Mutating a minibinder against a bacterial ADP-ribosylglycohydrolase

The target is a bacterial ADP-ribosylglycohydrolase, from a family of enzymes that remove ADP-ribose from modified molecules. The site is a surface of helices and loops that combines acidic side chains, a glycine-rich stretch and several aromatic residues.

Target sequence: MLLGAAIGDIAGSRFELNNYRRTDFDFITADCGFTDDTVCTVAVAEWALTNFTADLVPIMKKWCNKYPNAGYGGTFYHWIKFNADPKPYNSWGNGSAMRVSPVGWLCNDIESVLEYAKKSAEITHNHPEGIKGAQATAAAIYFARIGKTKSFIKDFIEQNFHYNLNQTCDEIRPTYRFDVSCQGTVPQAIVAFLESNDFEHAIRLAISLGGDSDTLAAITGSIAEAFYKEIPEAIKSKAIQLLPKEFIDILSRVKHV

Starting binder, 63 residues: MDKDELDEAFRKNPTPENIEEFAKTLDPEERRALFRYLAGLNDEIPEDEREMYMIIIQKFFIK

Backbone model:
Amino acid sequence: MLLGAAIGDIAGSRFELNNYRRTDFDFITADCGFTDDTVCTVAVAEWALTNFTADLVPIMKKWCNKYPNAGYGGTFYHWIKFNADPKPYNSWGNGSAMRVSPVGWLCNDIESVLEYAKKSAEITHNHPEGIKGAQATAAAIYFARIGKTKSFIKDFIEQNFHYNLNQTCDEIRPTYRFDVSCQGTVPQAIVAFLESNDFEHAIRLAISLGGDSDTLAAITGSIAEAFYKEIPEAIKSKAIQLLPKEFIDILSRVKHV
Amino acid sequence: MDKDELDEAFRKNPTPENIEEFAKTLDPEERRALFRYLAGLNDEIPEDEREMYMIIIQKFFIK
Repeated sequence: MLLGAAIGDIAGSRFELNNYRRTDFDFITADCGFTDDTVCTVAVAEWALTNFTADLVPIMKKWCNKYPNAGYGGTFYHWIKFNADPKPYNSWGNGSAMRVSPVGWLCNDIESVLEYAKKSAEITHNHPEGIKGAQATAAAIYFARIGKTKSFIKDFIEQNFHYNLNQTCDEIRPTYRFDVSCQGTVPQAIVAFLESNDFEHAIRLAISLGGDSDTLAAITGSIAEAFYKEIPEAIKSKAIQLLPKEFIDILSRVKHV
Repeated sequence: MDKDELDEAFRKNPTPENIEEFAKTLDPEERRALFRYLAGLNDEIPEDEREMYMIIIQKFFIK
């Protein structure tokens, strides 16, 4: 069952407007909930389960219109609500990366990962940075899933996407502010993963950076799930209670390793 | 004005004044949704103005 992105979204959701900037918080509380990050991830999961043969646009619109109050960006909101023939709008936002985890789970080689990460982004986020963020995230998930080291993942991402992954969380945190760009989210989320010791710690580090805390945590959580394999049962149980059954039905079908 | 009228005014013309007046009617979850909506209009903001825009919208929503 694919839960890493959803758990990150849920755990980070309450900190978006009140960044905590430390790691010692109650992981999931009554004021946590899923947001558009999770809804969009479910849509990409459904698409990926068709072996990427269906059209993602109507799948995305279907899920997002079922959950219209999940907290979509303004341009994306108009794309799902008011646009009968929606076109990509050259977004560079982190929304492409936040939803891509099913691609990293269901593809069998890096070429397919990069191809379908790009296709998942391009329906809205066809700016080069939007595509790059999705591809880097999906590649990190893929290599984590197949057992590559953190060192390998770091080197691959730096060499192929030119993100700087050399800062620590302590070096990022003092100046890092809310940033909705892929280039201002994905490198930071990967650093939180690289510095982590387990799944929960990865998400705690991501949230501690501040900024767009649920999207940072969704990206970090998706990579950490693939790398650590195990989610603590208490965290998993709380997250499932907060997710609609129809999300669980889709996410439970994402099985590769 | 009531909440629905303020919502309509804000969506047609998201000036600082319309944002502030609508935001006053919102509970914490609704305030987060408004912030996400505004943060996701970055494609309409010239690249050299985006940093200042993000500082300004954060000012409306930081406790």

The starting binder meets the site mainly through its third helix, assisted by its fourth. All structures and binding outcomes here are computed predictions, and none is measured. Each variant is compared with the parent sequence, the best design up to that point.

The first variant is R36N. Binder Arg36, in helix 3, forms salt bridges with the target's Glu16, Asp36, Asp37 and Asp214 and rests against Thr35 and Gly71. Carrying R36N, the binder is predicted to interact more weakly than the parent sequence, which stays. No reliable pose emerges, but a short, neutral asparagine presumably can neither reach the acidic cluster nor offset its charge.

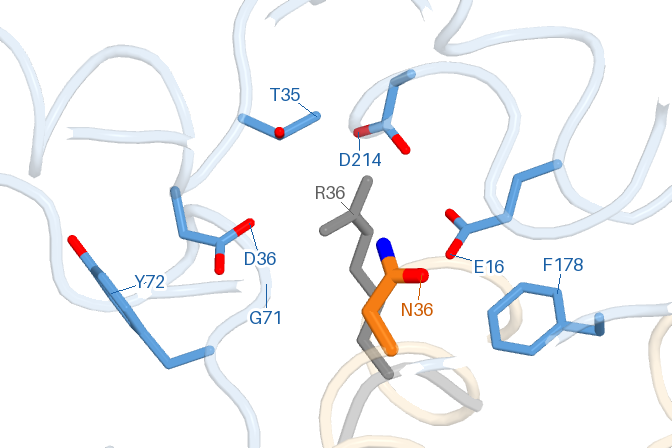
R36N overlaid on the parent pose near target Glu16, Asp36 and Asp214, with the old side chain gray, the new one orange and target residues blue. Only one of the repeated predictions is pictured each time, with dashes for its possible hydrogen bonds; the text follows the consensus of the predictions, so the two can differ.

R36M puts methionine in place of the same salt-bridging arginine. This variant's affinity probably sinks below the parent's, and it is dropped. Its placement is also uncertain. Methionine keeps much of arginine's length, so the two replacements together suggest that the acidic cluster needs the charged tip.

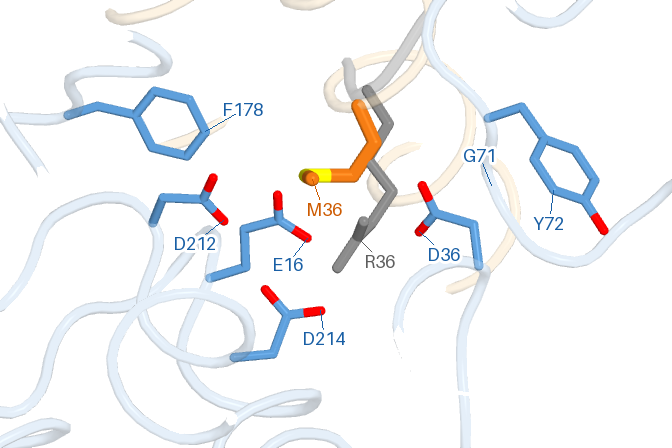
R36M overlaid on the parent pose near target Glu16, Asp36, Asp212 and Asp214.

R31M changes a helix 3 arginine that only grazes target Leu17. Should R31M be adopted, the target is expected to be held more weakly, so Arg31 stays. The variant has no dependable pose, and so marginal a contact does not explain the loss.

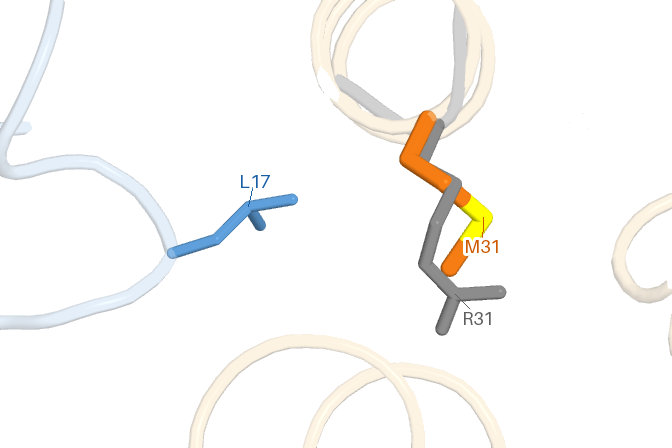
R31M overlaid on the parent pose beside target Leu17.

L41T and Q58L come together. Binder Leu41 in helix 3 lies against target Gly74, and Gln58 in helix 4 against target Phe178. Introducing the pair is predicted to lower binding sharply, and both are discarded. The complex cannot be modelled with confidence. Threonine's branched side chain may suit the helix poorly, but either mutation could be responsible.

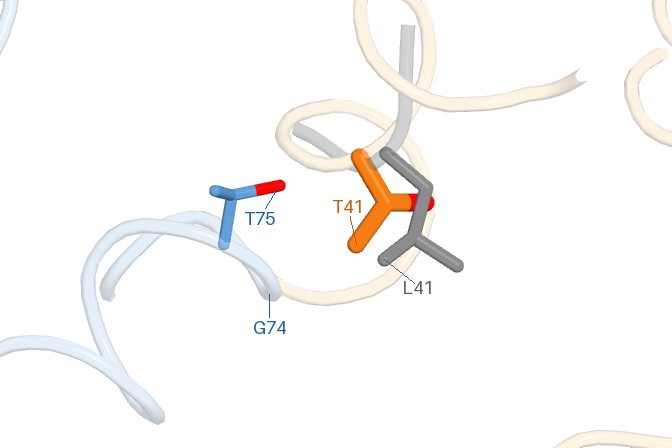
L41T beside target Gly74 and Thr75.

The next variant combines Y37N, A39I, G40S and M54N. Binder Tyr37 hydrogen bonds to the target's Gly74 backbone and His78 and leans on Tyr77, while Gly40 bonds to target Thr75 through its backbone. Ala39 skims target Phe178 and Val180, and Met54 contacts Phe178. With these mutations, the modelled interaction is far weaker, and the parent stands. No trustworthy pose results. Lost aromatic packing and crowding at position 40 are plausible causes that cannot be separated here.

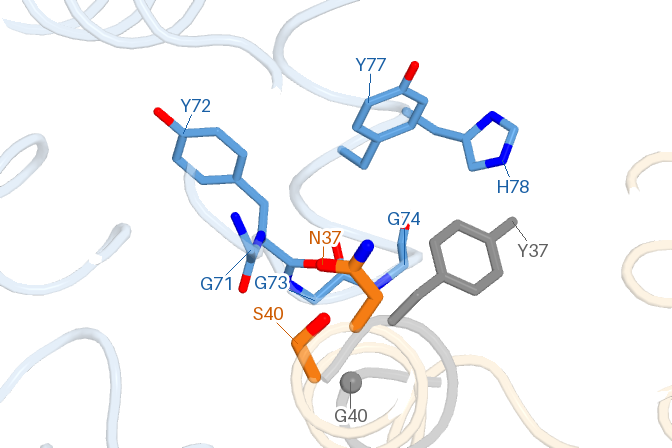
Y37N and G40S overlaid on the parent pose near target Gly73, Gly74, Tyr77 and His78.

N42A shortens a helix 3 residue that sits against target Trp92. The variant's affinity probably rises above the parent's, and it becomes the new parent sequence. Ala42 keeps the tryptophan contact. A methyl group likely suits the indole ring better than a polar amide that must shed water, and alanine also favors a helix.

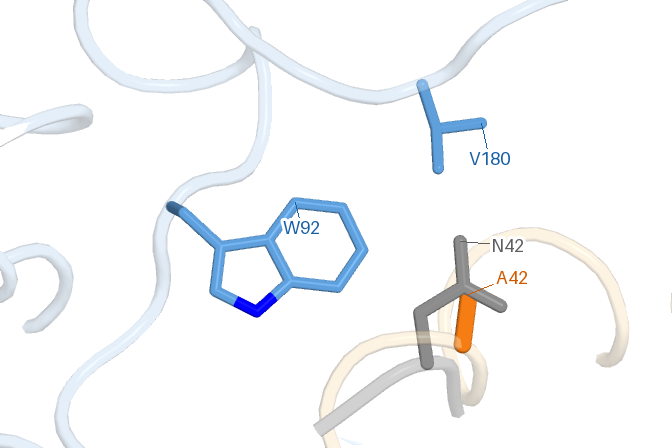
N42A beside target Trp92 and Val180.

K3M and F10V alter helix 1, where neither Lys3 nor Phe10 has a lasting contact with the target. Should both be adopted, the target is predicted to be held more tightly, and they are carried forward. Met3 lies against target Tyr77 and hydrogen bonds through its backbone to Asn69, while Val10 makes no steady contact. Binder Asp4 gains a salt bridge to target Lys81, though Arg36 loses the one to Asp37. Recruiting helix 1 probably accounts for the gain, but neither mutation is tested alone.

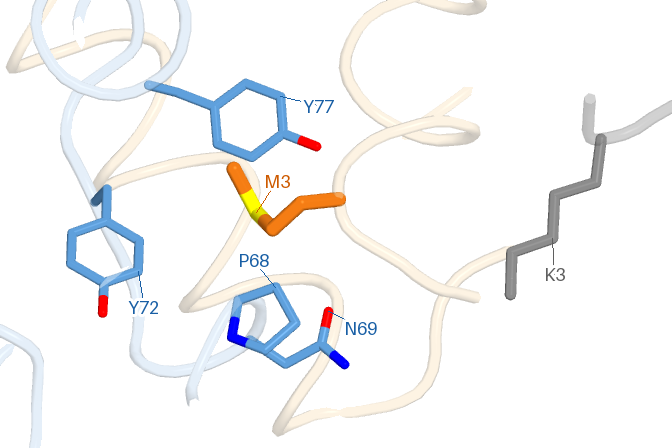
K3M near target Pro68, Asn69 and Tyr77, with the earlier binder overlaid on the variant's pose.

Y37S, G40Y, L41Y and K63L follow as a set. Binder Tyr37 and Leu41 cover target Gly74, Gly40 bonds to Thr75, and the terminal Lys63 brushes the target's Leu17 and Asn18. Introducing the set is expected to lower binding greatly, so it is rejected. The pose is unresolved. A tyrosine seems hard to fit where Gly40 brings the two backbones together, although the other mutations may contribute.

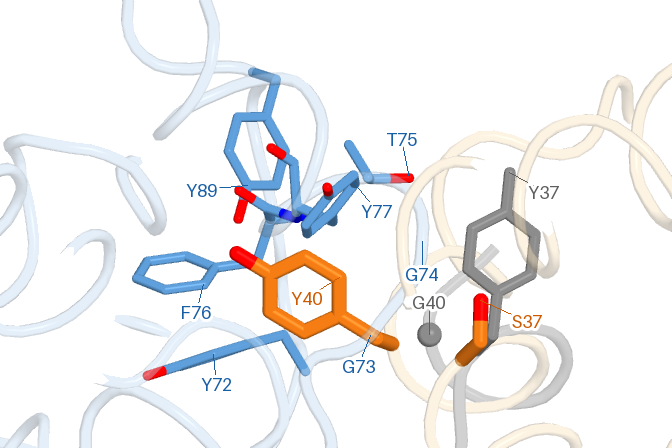
G40Y and Y37S overlaid on the parent pose near target Gly74, Thr75, Phe76 and Tyr77.

A39E replaces a helix 3 alanine that touches target Phe178. Carrying A39E, the binder forms a weaker predicted interaction, and alanine is retained. Glu39 reaches Phe178 and Val180 but brings its carboxylate close to the target's Glu16 and Asp212. Repulsion between like charges likely outweighs the added packing.

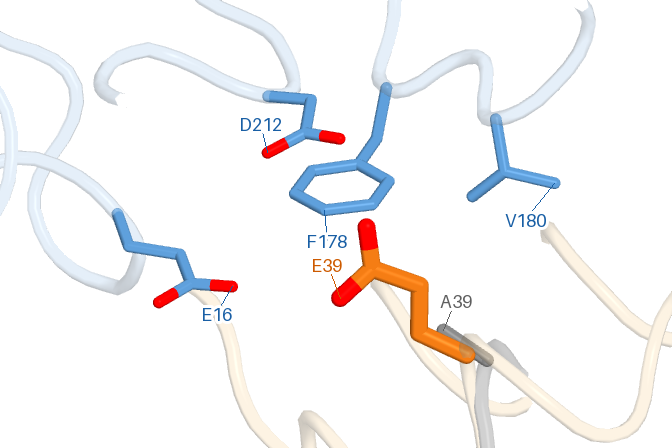
A39E among target Glu16, Phe178, Val180 and Asp212.

F35L, A39V, A42E and I62M are made at once. Binder Phe35 contacts target Glu16, Leu17 and Phe178, Ala39 touches Phe178, Ala42 touches Trp92, and Ile62, in the tail, spans Leu17 and Phe178. Affinity probably falls far below the parent's, and none is kept. Leu35 retains only Leu17 and Met62 only Phe178, while Val39 adds Val180. Glu42 trades Trp92 for a hydrogen bond to Ser91, and binder Asp43 and Arg50 lose Ser91 and Trp92, respectively. Despite some gains elsewhere, thinner packing on both hydrophobic patches may explain the drop.

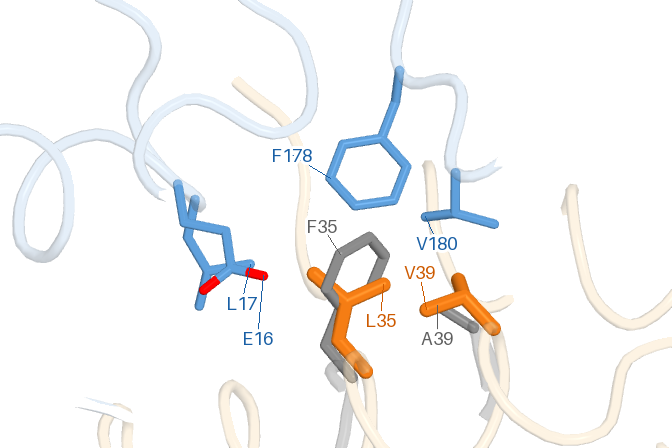
F35L and A39V near target Glu16, Leu17, Phe178 and Val180.

E44L and F61R replace a helix 3 glutamate that hydrogen bonds to target Thr75 and a helix 4 phenylalanine that rests on Leu17. Should the pair be adopted, the target is expected to be held about equally tightly, so the parent is unchanged. Leu44 hardly reaches Thr75, but binder Asp43 now bonds to it. Arg61 contacts Leu17 and Phe178 and hydrogen bonds to the target's Asn19 and Glu16 backbone, while binder Gln58 and Ile62 lose their packing. The gains and losses appear to cancel.

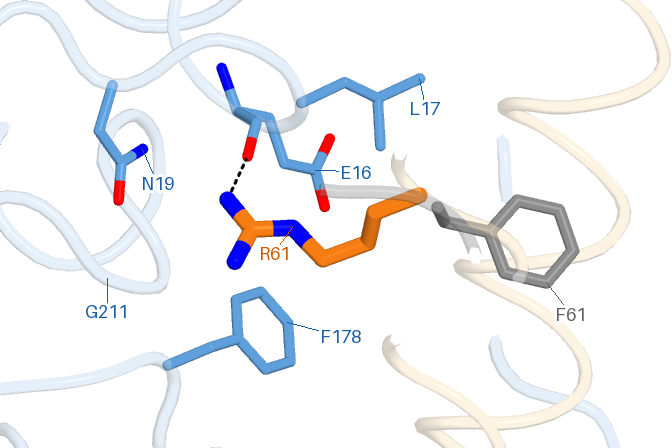
F61R near target Glu16, Leu17, Asn19 and Phe178.

E44D shortens that same glutamate, the partner of target Thr75, by one methylene. Introducing E44D is predicted to lower binding, and Glu44 remains. Asp44 has no persistent target contact and is probably too short for the bond. Unlike the E44L and F61R variant, this one gains nothing to compensate.

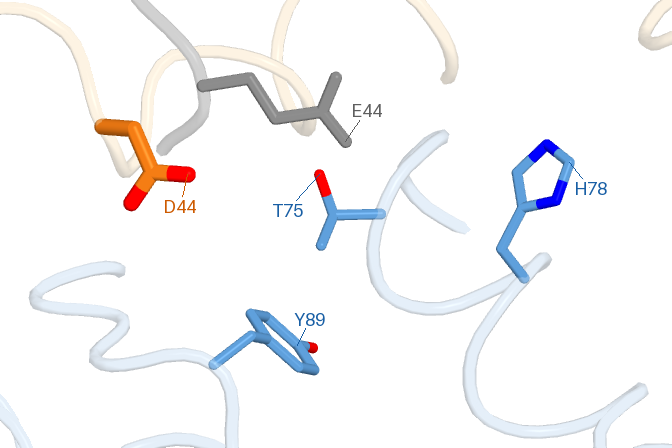
E44D near target Thr75, His78 and Tyr89.

F35Y adds a hydroxyl to the binder ring lying against target Glu16, Leu17 and Phe178. With F35Y, the computed interaction is much weaker, and the mutation is set aside. Tyr35 keeps those neighbors, but binder Gly40 loses its backbone-to-backbone bond with Thr75, and Ala42 leaves Trp92. Accommodating a polar group in this greasy patch may shift helix 3, loosening contacts farther along it.

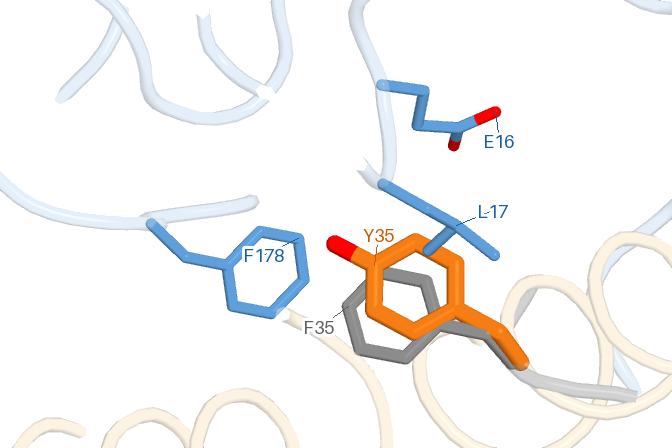
F35Y against target Glu16, Leu17 and Phe178.

The next variant carries A9I and R11E in helix 1, N18E in helix 2 and D27T in a loop. None of the original residues touches the target consistently. Its affinity probably exceeds the parent's, and it takes over as the parent sequence. Glu11 hydrogen bonds to target His78, while the other new residues make no steady contact. Binder Tyr37 and Glu44 gain packing on target Tyr77 and Thr75, respectively. The histidine bond is a plausible contributor, but effects on the binder's own fold could matter as well.

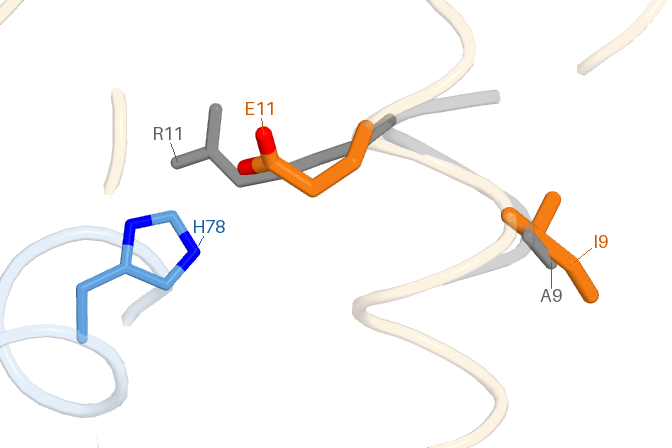
R11E and A9I, shown with target His78.

D48E lengthens a helix 4 aspartate that has no regular target contact. Should D48E be adopted, the predicted hold on the target stays about the same, and Asp48 is left in place. Glu48 also stays clear of the target, so preserving the charge away from the interface apparently changes little.

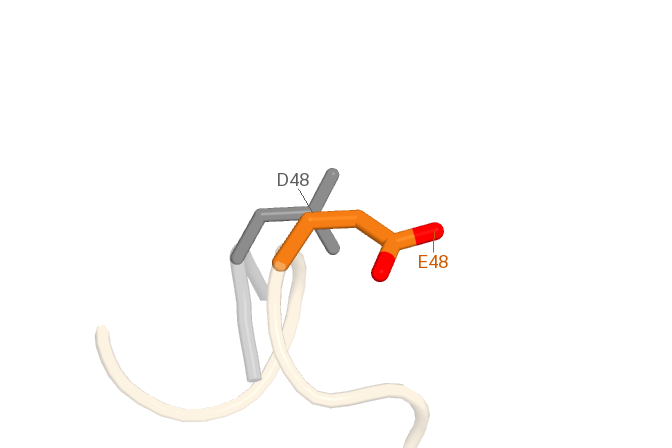
D48E, with no target residue near enough to be drawn.

R50F and I62L change a helix 4 arginine lying on target Trp92 and the isoleucine spanning Leu17 and Phe178. Introducing them is expected to lower binding substantially, and neither is retained. Phe50 contacts Trp92 and Val180, but Leu62 keeps only Leu17. Binder Gln58 loses its packing and hydrogen bond with Phe178, and Lys63 its backbone bond with Leu17. Helix 1 gains packing on His78, yet loosening of the binder's C-terminal end seems to dominate, whichever mutation causes it.

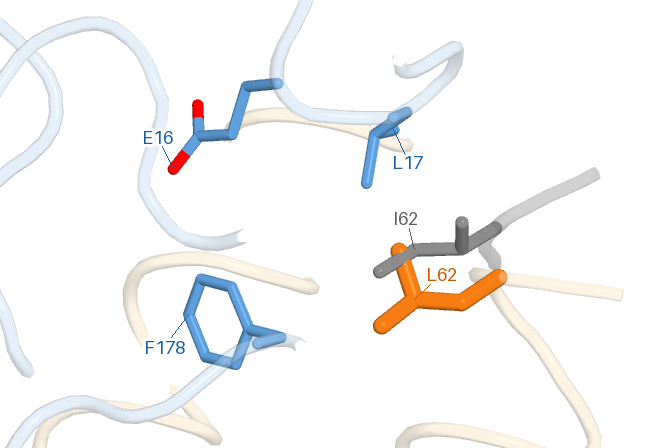
I62L near target Glu16, Leu17 and Phe178.

Y37G removes the binder side chain that covers target Gly74 and Tyr77 and hydrogen bonds to His78. Carrying Y37G, the binder is predicted to interact far more weakly, so tyrosine stays. No convincing pose is found. Here position 37 changes alone, which suggests that the ring matters, although glycine may also destabilize the helix.

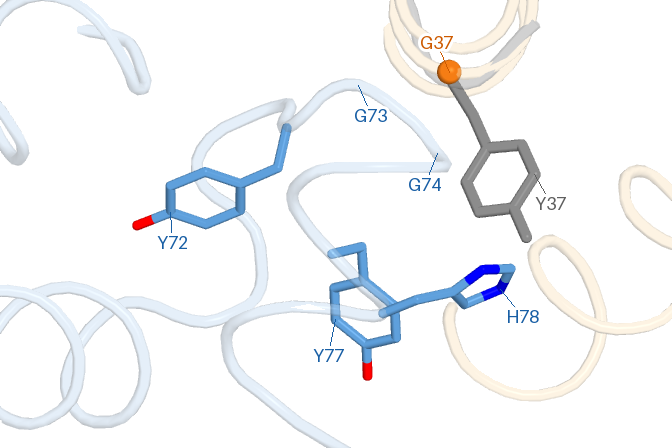
Y37G overlaid on the parent pose near target Gly74, Tyr77 and His78.

F35Q puts an amide in place of the binder ring that now contacts target Leu17 and Phe178. This variant's affinity probably drops below the parent's, and it is not taken up. Gln35 touches both residues and binder Arg32 gains a salt bridge to Glu16, while Met3 loses packing on Asn69. As with tyrosine, a polar group seems a poor match for this patch.

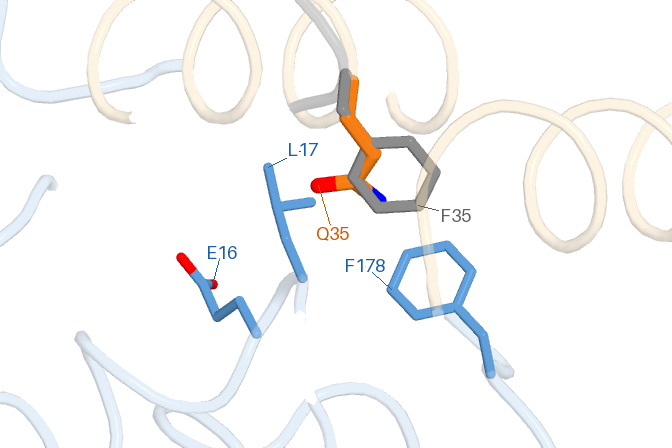
F35Q near target Glu16, Leu17 and Phe178.

The best design overall carries K3M, A9I, F10V, R11E, N18E, D27T and N42A. Its predicted binding is far better than the starting binder's, and its interface is modelled with confidence.

Final binder: MDMDELDEIVEKNPTPEEIEEFAKTLTPEERRALFRYLAGLADEIPEDEREMYMIIIQKFFIK

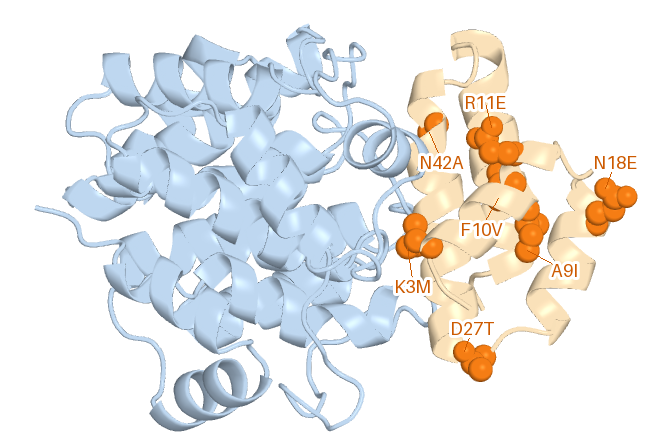
The final complex, with the target pale blue, the binder pale orange and side chains that differ from the start shown as orange spheres.

The predictions favor a binder anchored by helix 3. Position 36 wants a long, positive arginine for the target's Glu16, Asp36 and Asp214, position 35 a nonpolar phenylalanine for Leu17 and Phe178, and position 37 a tyrosine along Gly74, Tyr77 and His78. Alanine suits position 42 against target Trp92, and glutamate at 44 reaches Thr75. Glycine at 40 appears to allow close backbone contact, though it is only ever changed alongside other residues.

On the flanks, again judging from combined mutations, the models favor binder Met3, Asp4 and Glu11 facing target Tyr77, Lys81 and His78, with Gln58 and Ile62 holding the Leu17 and Phe178 patch. They disfavor neutral replacements at 36, polar groups at 35, a negative charge at 39, loss of the ring at 37, aspartate at 44 and, for reasons the contacts leave unclear, methionine at 31.